# Nanobody mutations at the surface of a Vibrio CdiI domain protein

The site on this target, a CdiI immunity protein domain-containing protein from Vibrio, posed a mixed chemical problem. A nanobody had to cover hydrophobic side chains on an N-terminal loop and nearby helices while accommodating the amides, hydroxyls and charges among them.

Target sequence: MILNFNCIRYFISGYFHQDWDIYGSTDKDVIAYFVNKEPLDQVNTLISELENLLELDMDNETADIILKESGCGYYFQADGLNAMDWFSRIEGLLKTERTRRSV

Starting nanobody: QVQLVESGGGLVQAGGSLRLSCAASGRTVSEFDMGWFRQAQGKEREFVATILGIVGSAYYTNSVKGRFTISRDDATNTVYLQMNSLKPEDTAIYYCAAVPAFDDDYNSPPNSIAYWGQGTQVTVSS

Modelled complex:
């Protein structure tokens, strides 16, 4: 297990800020944009950090704070998700988009 | 660059308590996700506890939940591990580790360099 969540912080601050919808219409679209724009090593590191975060059994209030401090402007609660649900959804979408990525 | 120095290890009877300290120099402990790891003889190093730099929230491996408490004192730039109800199974070298929390460089992926202390021996006799 590693202590590092900096790729998560980078991902949220860069792609899910207040103007996140310049990258796509949904979180799925934004994640697809990220996976096709960023180096594969970055995508793999982000997936690994999400797996480690999910293993910590973090409470949703702490996850909300991490998202807020990373500048999250995406309102995942509108989809009926809590913060940890959304992290789990992000991991799944990243893995799907990684499989689809050419090269 | 940050330097980490552990102290507070020793020999203790089962059921006893110890407090480990990890004094940091060079940079502020709140700039890092900080943690404690341990390595028993003949085993792989395992995670014990972490305190996140941004939020200050603490997380523990299951075998120490309710017995160990990680904390941070920004005034002394030190992270602690309070170990209560110690068991022989807790015998190990305990290491402090730090990974820089995300900083202001938003144009490139962060560089994740882990810093480690020298370790401090904890021995719990039955």
């Amino acid at each position: 297990m590693i202590l590092n969540f900096n790729c998560i912080r980078y991902f949220i601050s860069g792609y899910f800020h207040q103007d996140w919808d310049i990258y796509g219409s949904t979180d799925k679209d934004v994640i697809a944009y990220f996976v096709n724009k960023e180096p594969l090593d970055q995508v793999n590191t982000l997936i690994s950090e999400l797996e480690n975060l999910l293993e910590l059994d973090m409470d949703n209030e702490t996850a909300d704070i991490i998202l807020k401090e990373s500048g999250c402007g995406y309102y995942f609660q509108a989809d009926g998700l809590n913060a940890m649900d959304w992290f789990s959804r992000i991991e799944g979408l990243l893995k799907t988009e990684r499989t689809r990525r050419s090269v | 660059q940050v330097q980490l120095v552990e102290s507070g290890g020793g020999l203790v009877q089962a059921g006893g308590s110890l407090r480990l300290s990890c004094a940091a120099s060079g940079r502020t402990v709140s700039e890092f996700d900080m943690g404690w790891f341990r390595q028993a003889q003949g085993k792989e190093r395992e995670f014990v506890a972490t305190i996140l730099g941004i939020v200050g929230s603490a997380y523990y491996t299951n075998s120490v939940k309710g017995r160990f408490t990680i904390s941070r004192d920004d005034a002394t730039n030190t992270v602690y591990l309070q170990m209560n109800s110690l068991k022989p199974e807790d015998t190990a070298i305990y290491y402090c580790a730090a990974v820089p929390a995300f900083d202001d460089d938003y144009n490139s992926p962060p560089n994740s360099i882990a810093y480690w202390g020298q370790g401090t021996q904890v021995t719990v006799s039955s």

All structures and binding effects described here were computed, and none was measured in an experiment. Residues are numbered sequentially along each chain, without an antibody numbering scheme. Each nanobody mutant was made from, and compared with, the best design so far.

## G35→L

G35, in CDR1, made no consistent contact with the target. Leucine was strongly disfavored by the calculation, and no reliable binding arrangement emerged. The position may have lacked room for a side chain.

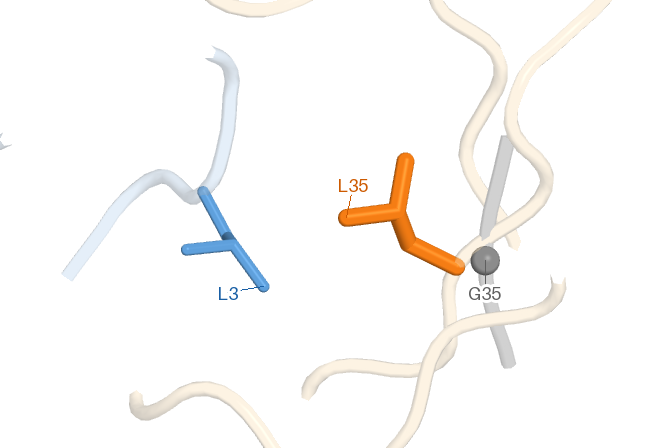
G35→L near target L3, with the old side chain in gray, the new one in orange and target residues in blue. Only one of the repeated predictions is pictured each time, with dashes for its possible hydrogen bonds; only those that persist from model to model count as bonds in the text.

## A101→L

A101, in CDR3, grazed target N6 and R9. Leucine was predicted to stabilize the complex and was carried forward. It touched the same residues just as lightly, while binder Y59 gained a hydrogen bond to target D59. The local contacts did not explain the gain.

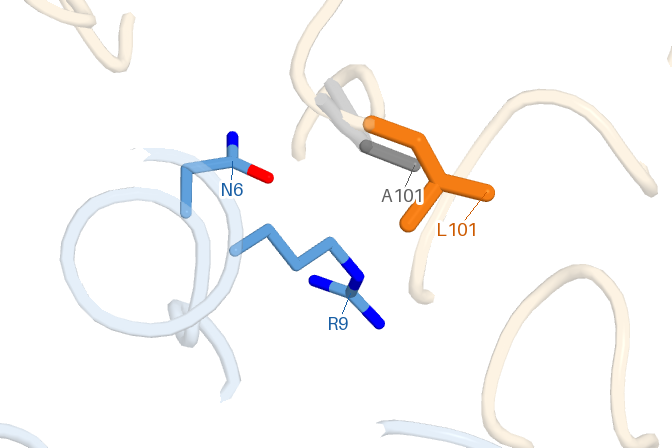
A101→L beside target N6 and R9.

## V55→A

V55, in CDR2, rested against target T62 and I65. The calculation favored alanine, which was kept. A55 still met I65, and binder Y59 now packed against T62. The smaller side chain may have let the loop settle more comfortably on this helix.

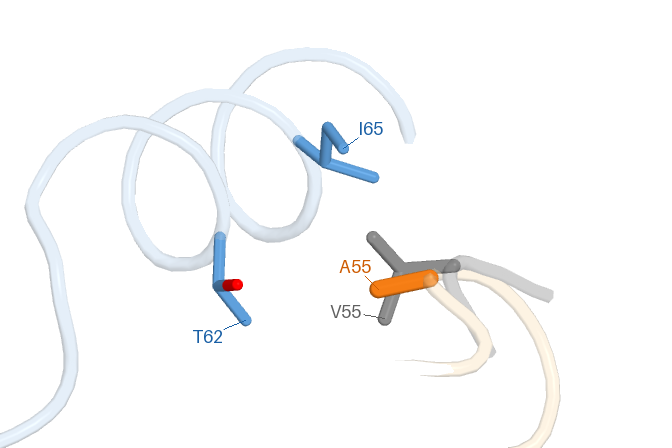
V55→A beside target T62 and I65.

## P100→Q

P100, in CDR3, formed a backbone hydrogen bond to target N6. Glutamine left predicted stability essentially unchanged and was not adopted. The bond persisted, consistent with its needing no particular side chain, and binder Y59 added contact with target L56.

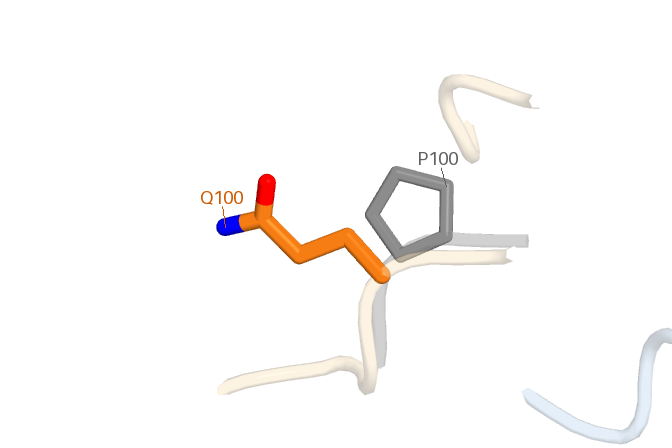
P100→Q, with no target residue close enough to be drawn.

## D33→Y and L52→I

D33, in CDR1, lightly touched target L3 and F5, while L52, in CDR2, packed against F5. The pair was predicted to destabilize the complex severely, leaving no dependable pose. A bulky ring or altered branching could have crowded this region, but the effects were not separated.

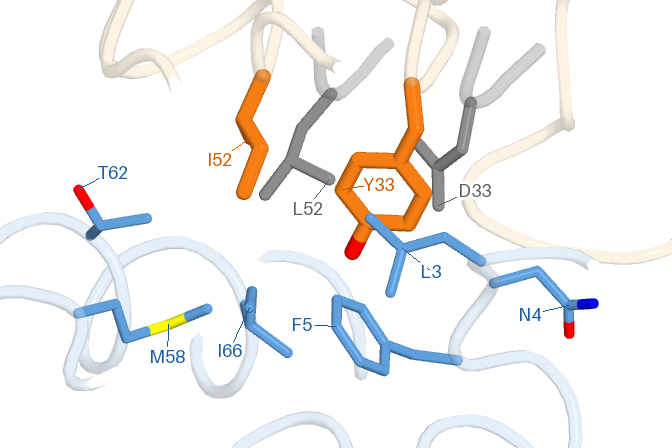
D33→Y and L52→I with target L3, N4, F5, M58, T62 and I66.

## D33→N and F102→I

D33 grazed target L3 and F5. F102, in CDR3, lay against target N6, R9 and Y10, with a backbone hydrogen bond to N6. This mutant was favored by the calculation, and both mutations were retained.

N33 packed against target L3 and hydrogen-bonded to its backbone. I102 kept both interactions with N6 and added a backbone hydrogen bond to R9, but no longer packed against R9 or Y10. Binder L52 lost its packing on target F5. Unlike aspartate, asparagine can donate a side-chain hydrogen bond and brings no charge to a hydrophobic patch. That may have helped, although neither mutation could be credited alone.

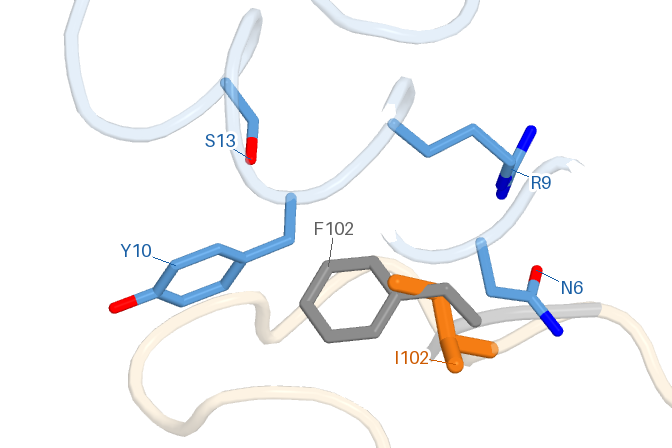
F102→I with target N6, R9, Y10 and S13.

## Y106→G and P110→T

In CDR3, Y106 hydrogen-bonded to target R9 and covered R9, Y10 and S13, while P110 sat against target N6, C7 and Y10. The calculation disfavored the double mutant. Neither replacement held a steady contact, suggesting that one or both rings had supplied useful packing.

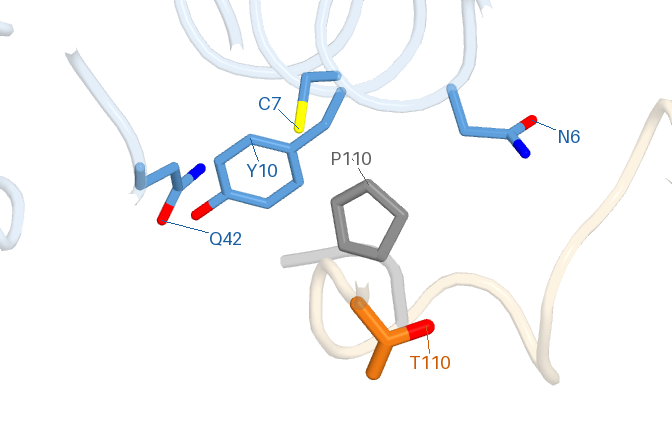
P110→T with target N6, C7, Y10 and Q42.

## S108→G

S108, in CDR3, only brushed target Y10. The calculation was indifferent to glycine, so serine stayed. The marginal contact remained, and the hydroxyl had probably contributed little.

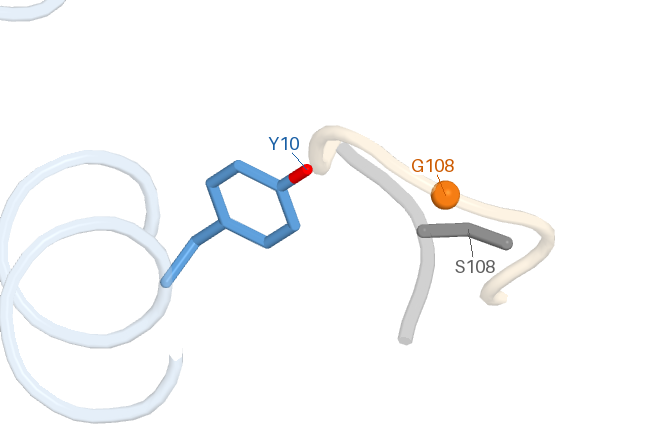
S108→G near target Y10.

## F32→L

F32, in CDR1, had no persistent partner on the target. Leucine was predicted to be neutral and was not kept. It likewise made no lasting contact, which probably explained the tolerance.

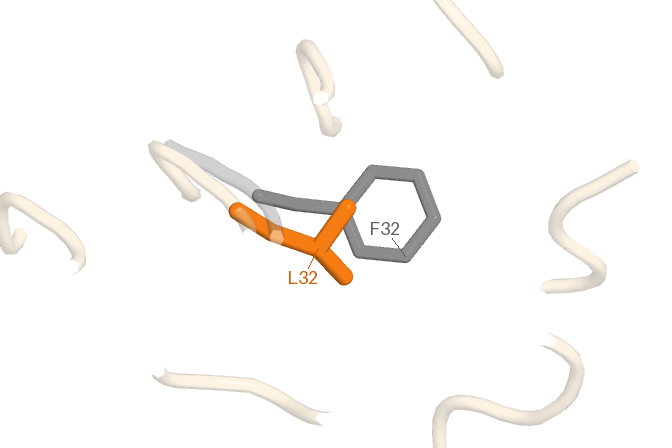
F32→L, with no target residue near enough to be shown.

## L101→A

L101 made glancing contact with target N6. Reverting to alanine was predicted to destabilize the complex. A101 grazed N6 and R9, but neighboring I102 lost its backbone hydrogen bonds to both and its packing on N6. New contacts from binder A55 to target T62 and binder D103 to target R9 did not compensate. Leucine may therefore have acted indirectly, by shaping CDR3.

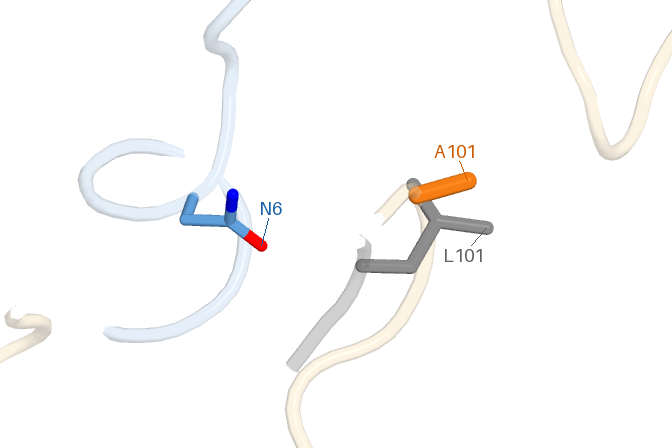
L101→A near target N6.

## A58→G and A114→M

Binder A58, in CDR2, had no regular target contact, and A114, in CDR3, met target M1. The combination was strongly disfavored by the calculation. M114 still contacted M1, but binder V99 and W116 no longer did. Binder Y59 lost its bond to target D59, while binder I102 gained packing on target R9. Methionine may have displaced its neighbors, or glycine may have loosened CDR2.

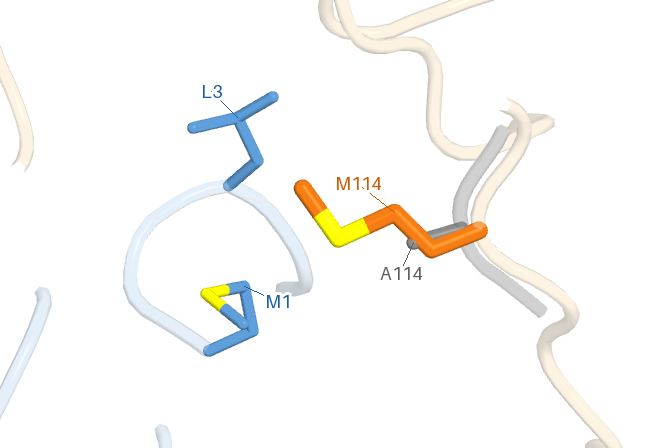
A114→M with target M1 and L3.

## T50→S and I102→R

T50, in CDR2, packed against target L3, while I102 contacted target N6 and made backbone hydrogen bonds to N6 and R9. The mutations were predicted to destabilize the complex. S50 scarcely reached L3, and R102 kept only the N6 packing. Binder F47 lost packing on L3, and binder Y59 lost its bond to target D59 and packing on T62. Removing a methyl group, or placing a positive charge near R9, could have been responsible.

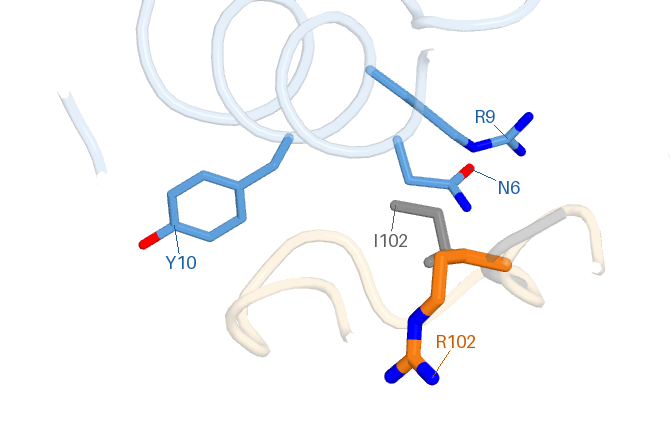
I102→R with target N6, R9 and Y10.

## G35→D

G35 now lay just within reach of target L3. The calculation strongly disfavored aspartate and gave no trustworthy pose. Since leucine had fared similarly, limited space was a likelier cause than charge alone.

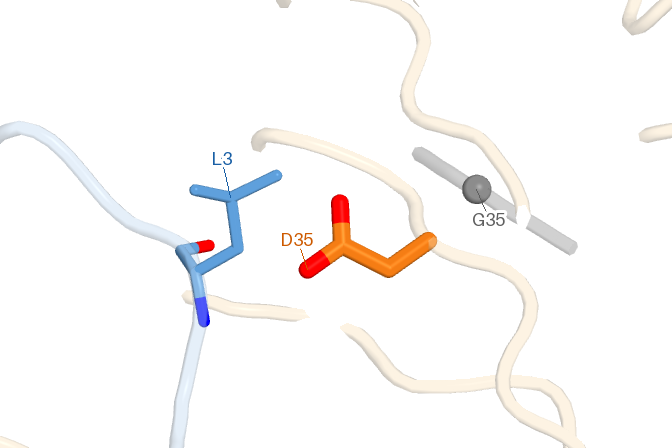
G35→D near target L3.

## L52→G

L52 lightly touched target F5, M58, T62 and I66. Glycine was predicted to be highly destabilizing, and the nanobody could not be placed with confidence. Despite its light contacts, leucine may have filled a largely hydrophobic space or supported CDR2.

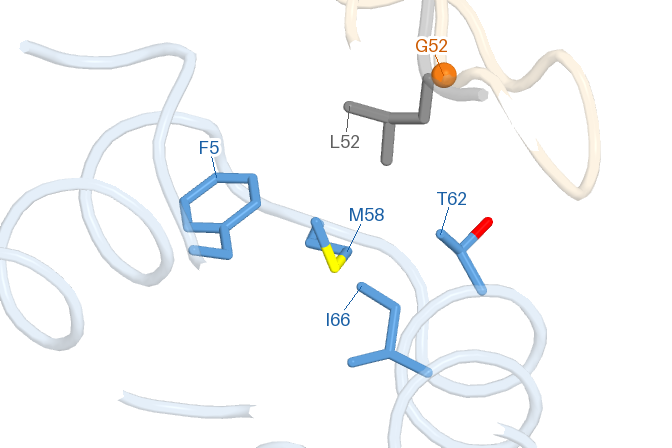
L52→G, laid onto the earlier design's pose, with target F5, M58, T62 and I66.

## A55→I

A55 rested on target I65. Isoleucine was disfavored by the calculation. It contacted both T62 and I65, and binder I54 reached target I66, but binder S57 lost its packing on T62. As with the original valine, a larger, branched side chain seemed to fit less well despite touching more of the helix.

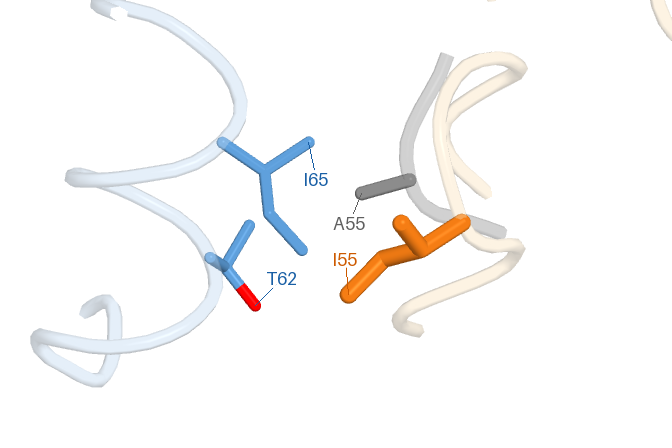
A55→I beside target T62 and I65.

## L52→H

L52 sat loosely among target F5, M58, T62 and I66. Histidine was predicted to destabilize the complex greatly. It packed against I66, but binder Y59 lost its bond to target D59, and binder I102 lost its bond and packing with target N6. A flat, polar ring probably suited these surroundings poorly and shifted the interface.

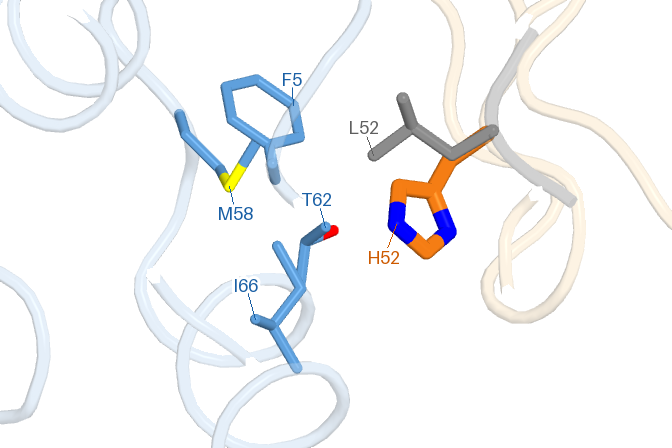
L52→H with target F5, M58, T62 and I66.

## A97→I

A97, at the base of CDR3, skimmed target M1 and L3. The calculation disfavored isoleucine. I97 packed against both, but binder F47 lost its packing on L3, suggesting that the added bulk displaced an existing contact.

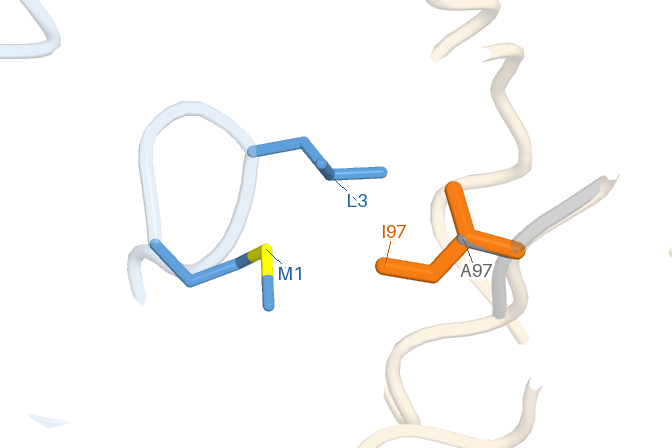
A97→I with target M1 and L3.

## N33→W

N33 lay against target L3 and hydrogen-bonded to its backbone. Tryptophan was heavily disfavored by the calculation, with no convincing bound arrangement. Its ring was probably too large, an interpretation also compatible with the earlier double mutant carrying tyrosine here.

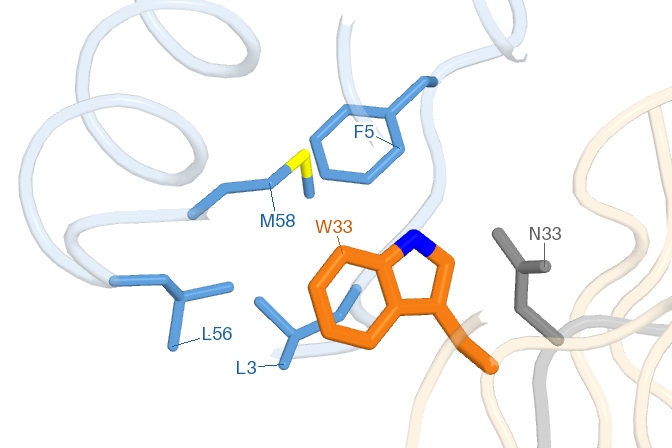
N33→W with target L3, F5, L56 and M58.

## T50→L

T50 contacted target L3. Leucine made no appreciable difference to predicted stability, so threonine remained. L50 kept the contact, and binder L52 and I102 gained packing on target F5 and Y10, respectively. Binder Y59, however, lost its hydrogen bonds to target D59 and T62 and its packing on T62. These changes may have canceled out.

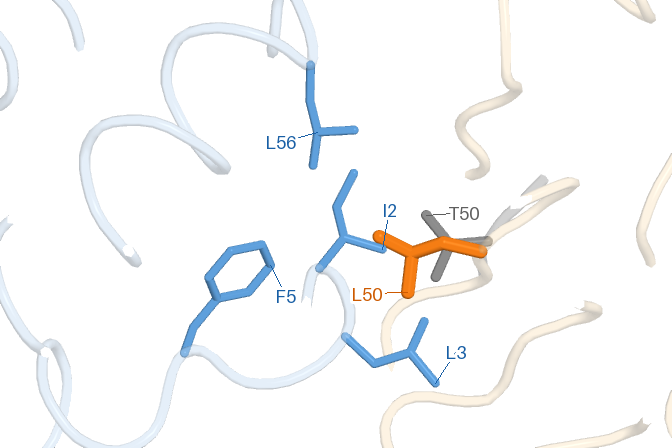
T50→L with target I2, L3, F5 and L56.

## The resulting design and the target's preferences

The best design overall carried D33→N, V55→A, A101→L and F102→I. The calculation strongly favored it over the starting nanobody, and its interface was predicted with confidence.

Final nanobody: QVQLVESGGGLVQAGGSLRLSCAASGRTVSEFNMGWFRQAQGKEREFVATILGIAGSAYYTNSVKGRFTISRDDATNTVYLQMNSLKPEDTAIYYCAAVPLIDDDYNSPPNSIAYWGQGTQVTVSS

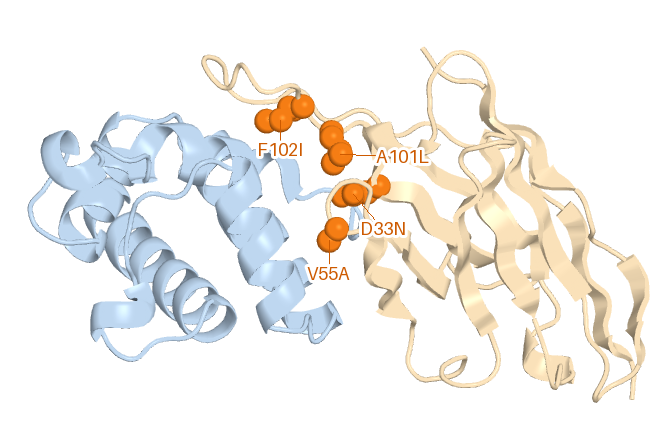
The final complex, with the target in pale blue, the binder in pale orange and side chains differing from the start as orange spheres.

The predictions favored a binder covering three patches. At the target's N terminus, binder F37, F47, T50, V99, A114 and W116 provided mostly hydrophobic packing around target M1 to L3, while the neutral amide of binder N33 bonded to the L3 backbone. Along target N6 to S13, binder positions 100 and 102 supplied backbone hydrogen bonds, apparently supported by leucine at 101, and the rings of Y106 and P110 supplied packing. Across target L56 to E69, the favored arrangement used hydrophobic binder I54, a small residue at 55, and hydrogen bonds from S57 and Y59, with leucine retained at 52.

The predictions argued against replacing binder G35 or L52, placing a large aromatic at 33, or adding branched bulk at 55 or 97. The pairs Y106→G with P110→T, A58→G with A114→M, and T50→S with I102→R were also disfavored, although their individual effects remained unresolved. Overall, the calculation preferred side chains that preserved their neighbors' interactions to those that merely touched more of the target.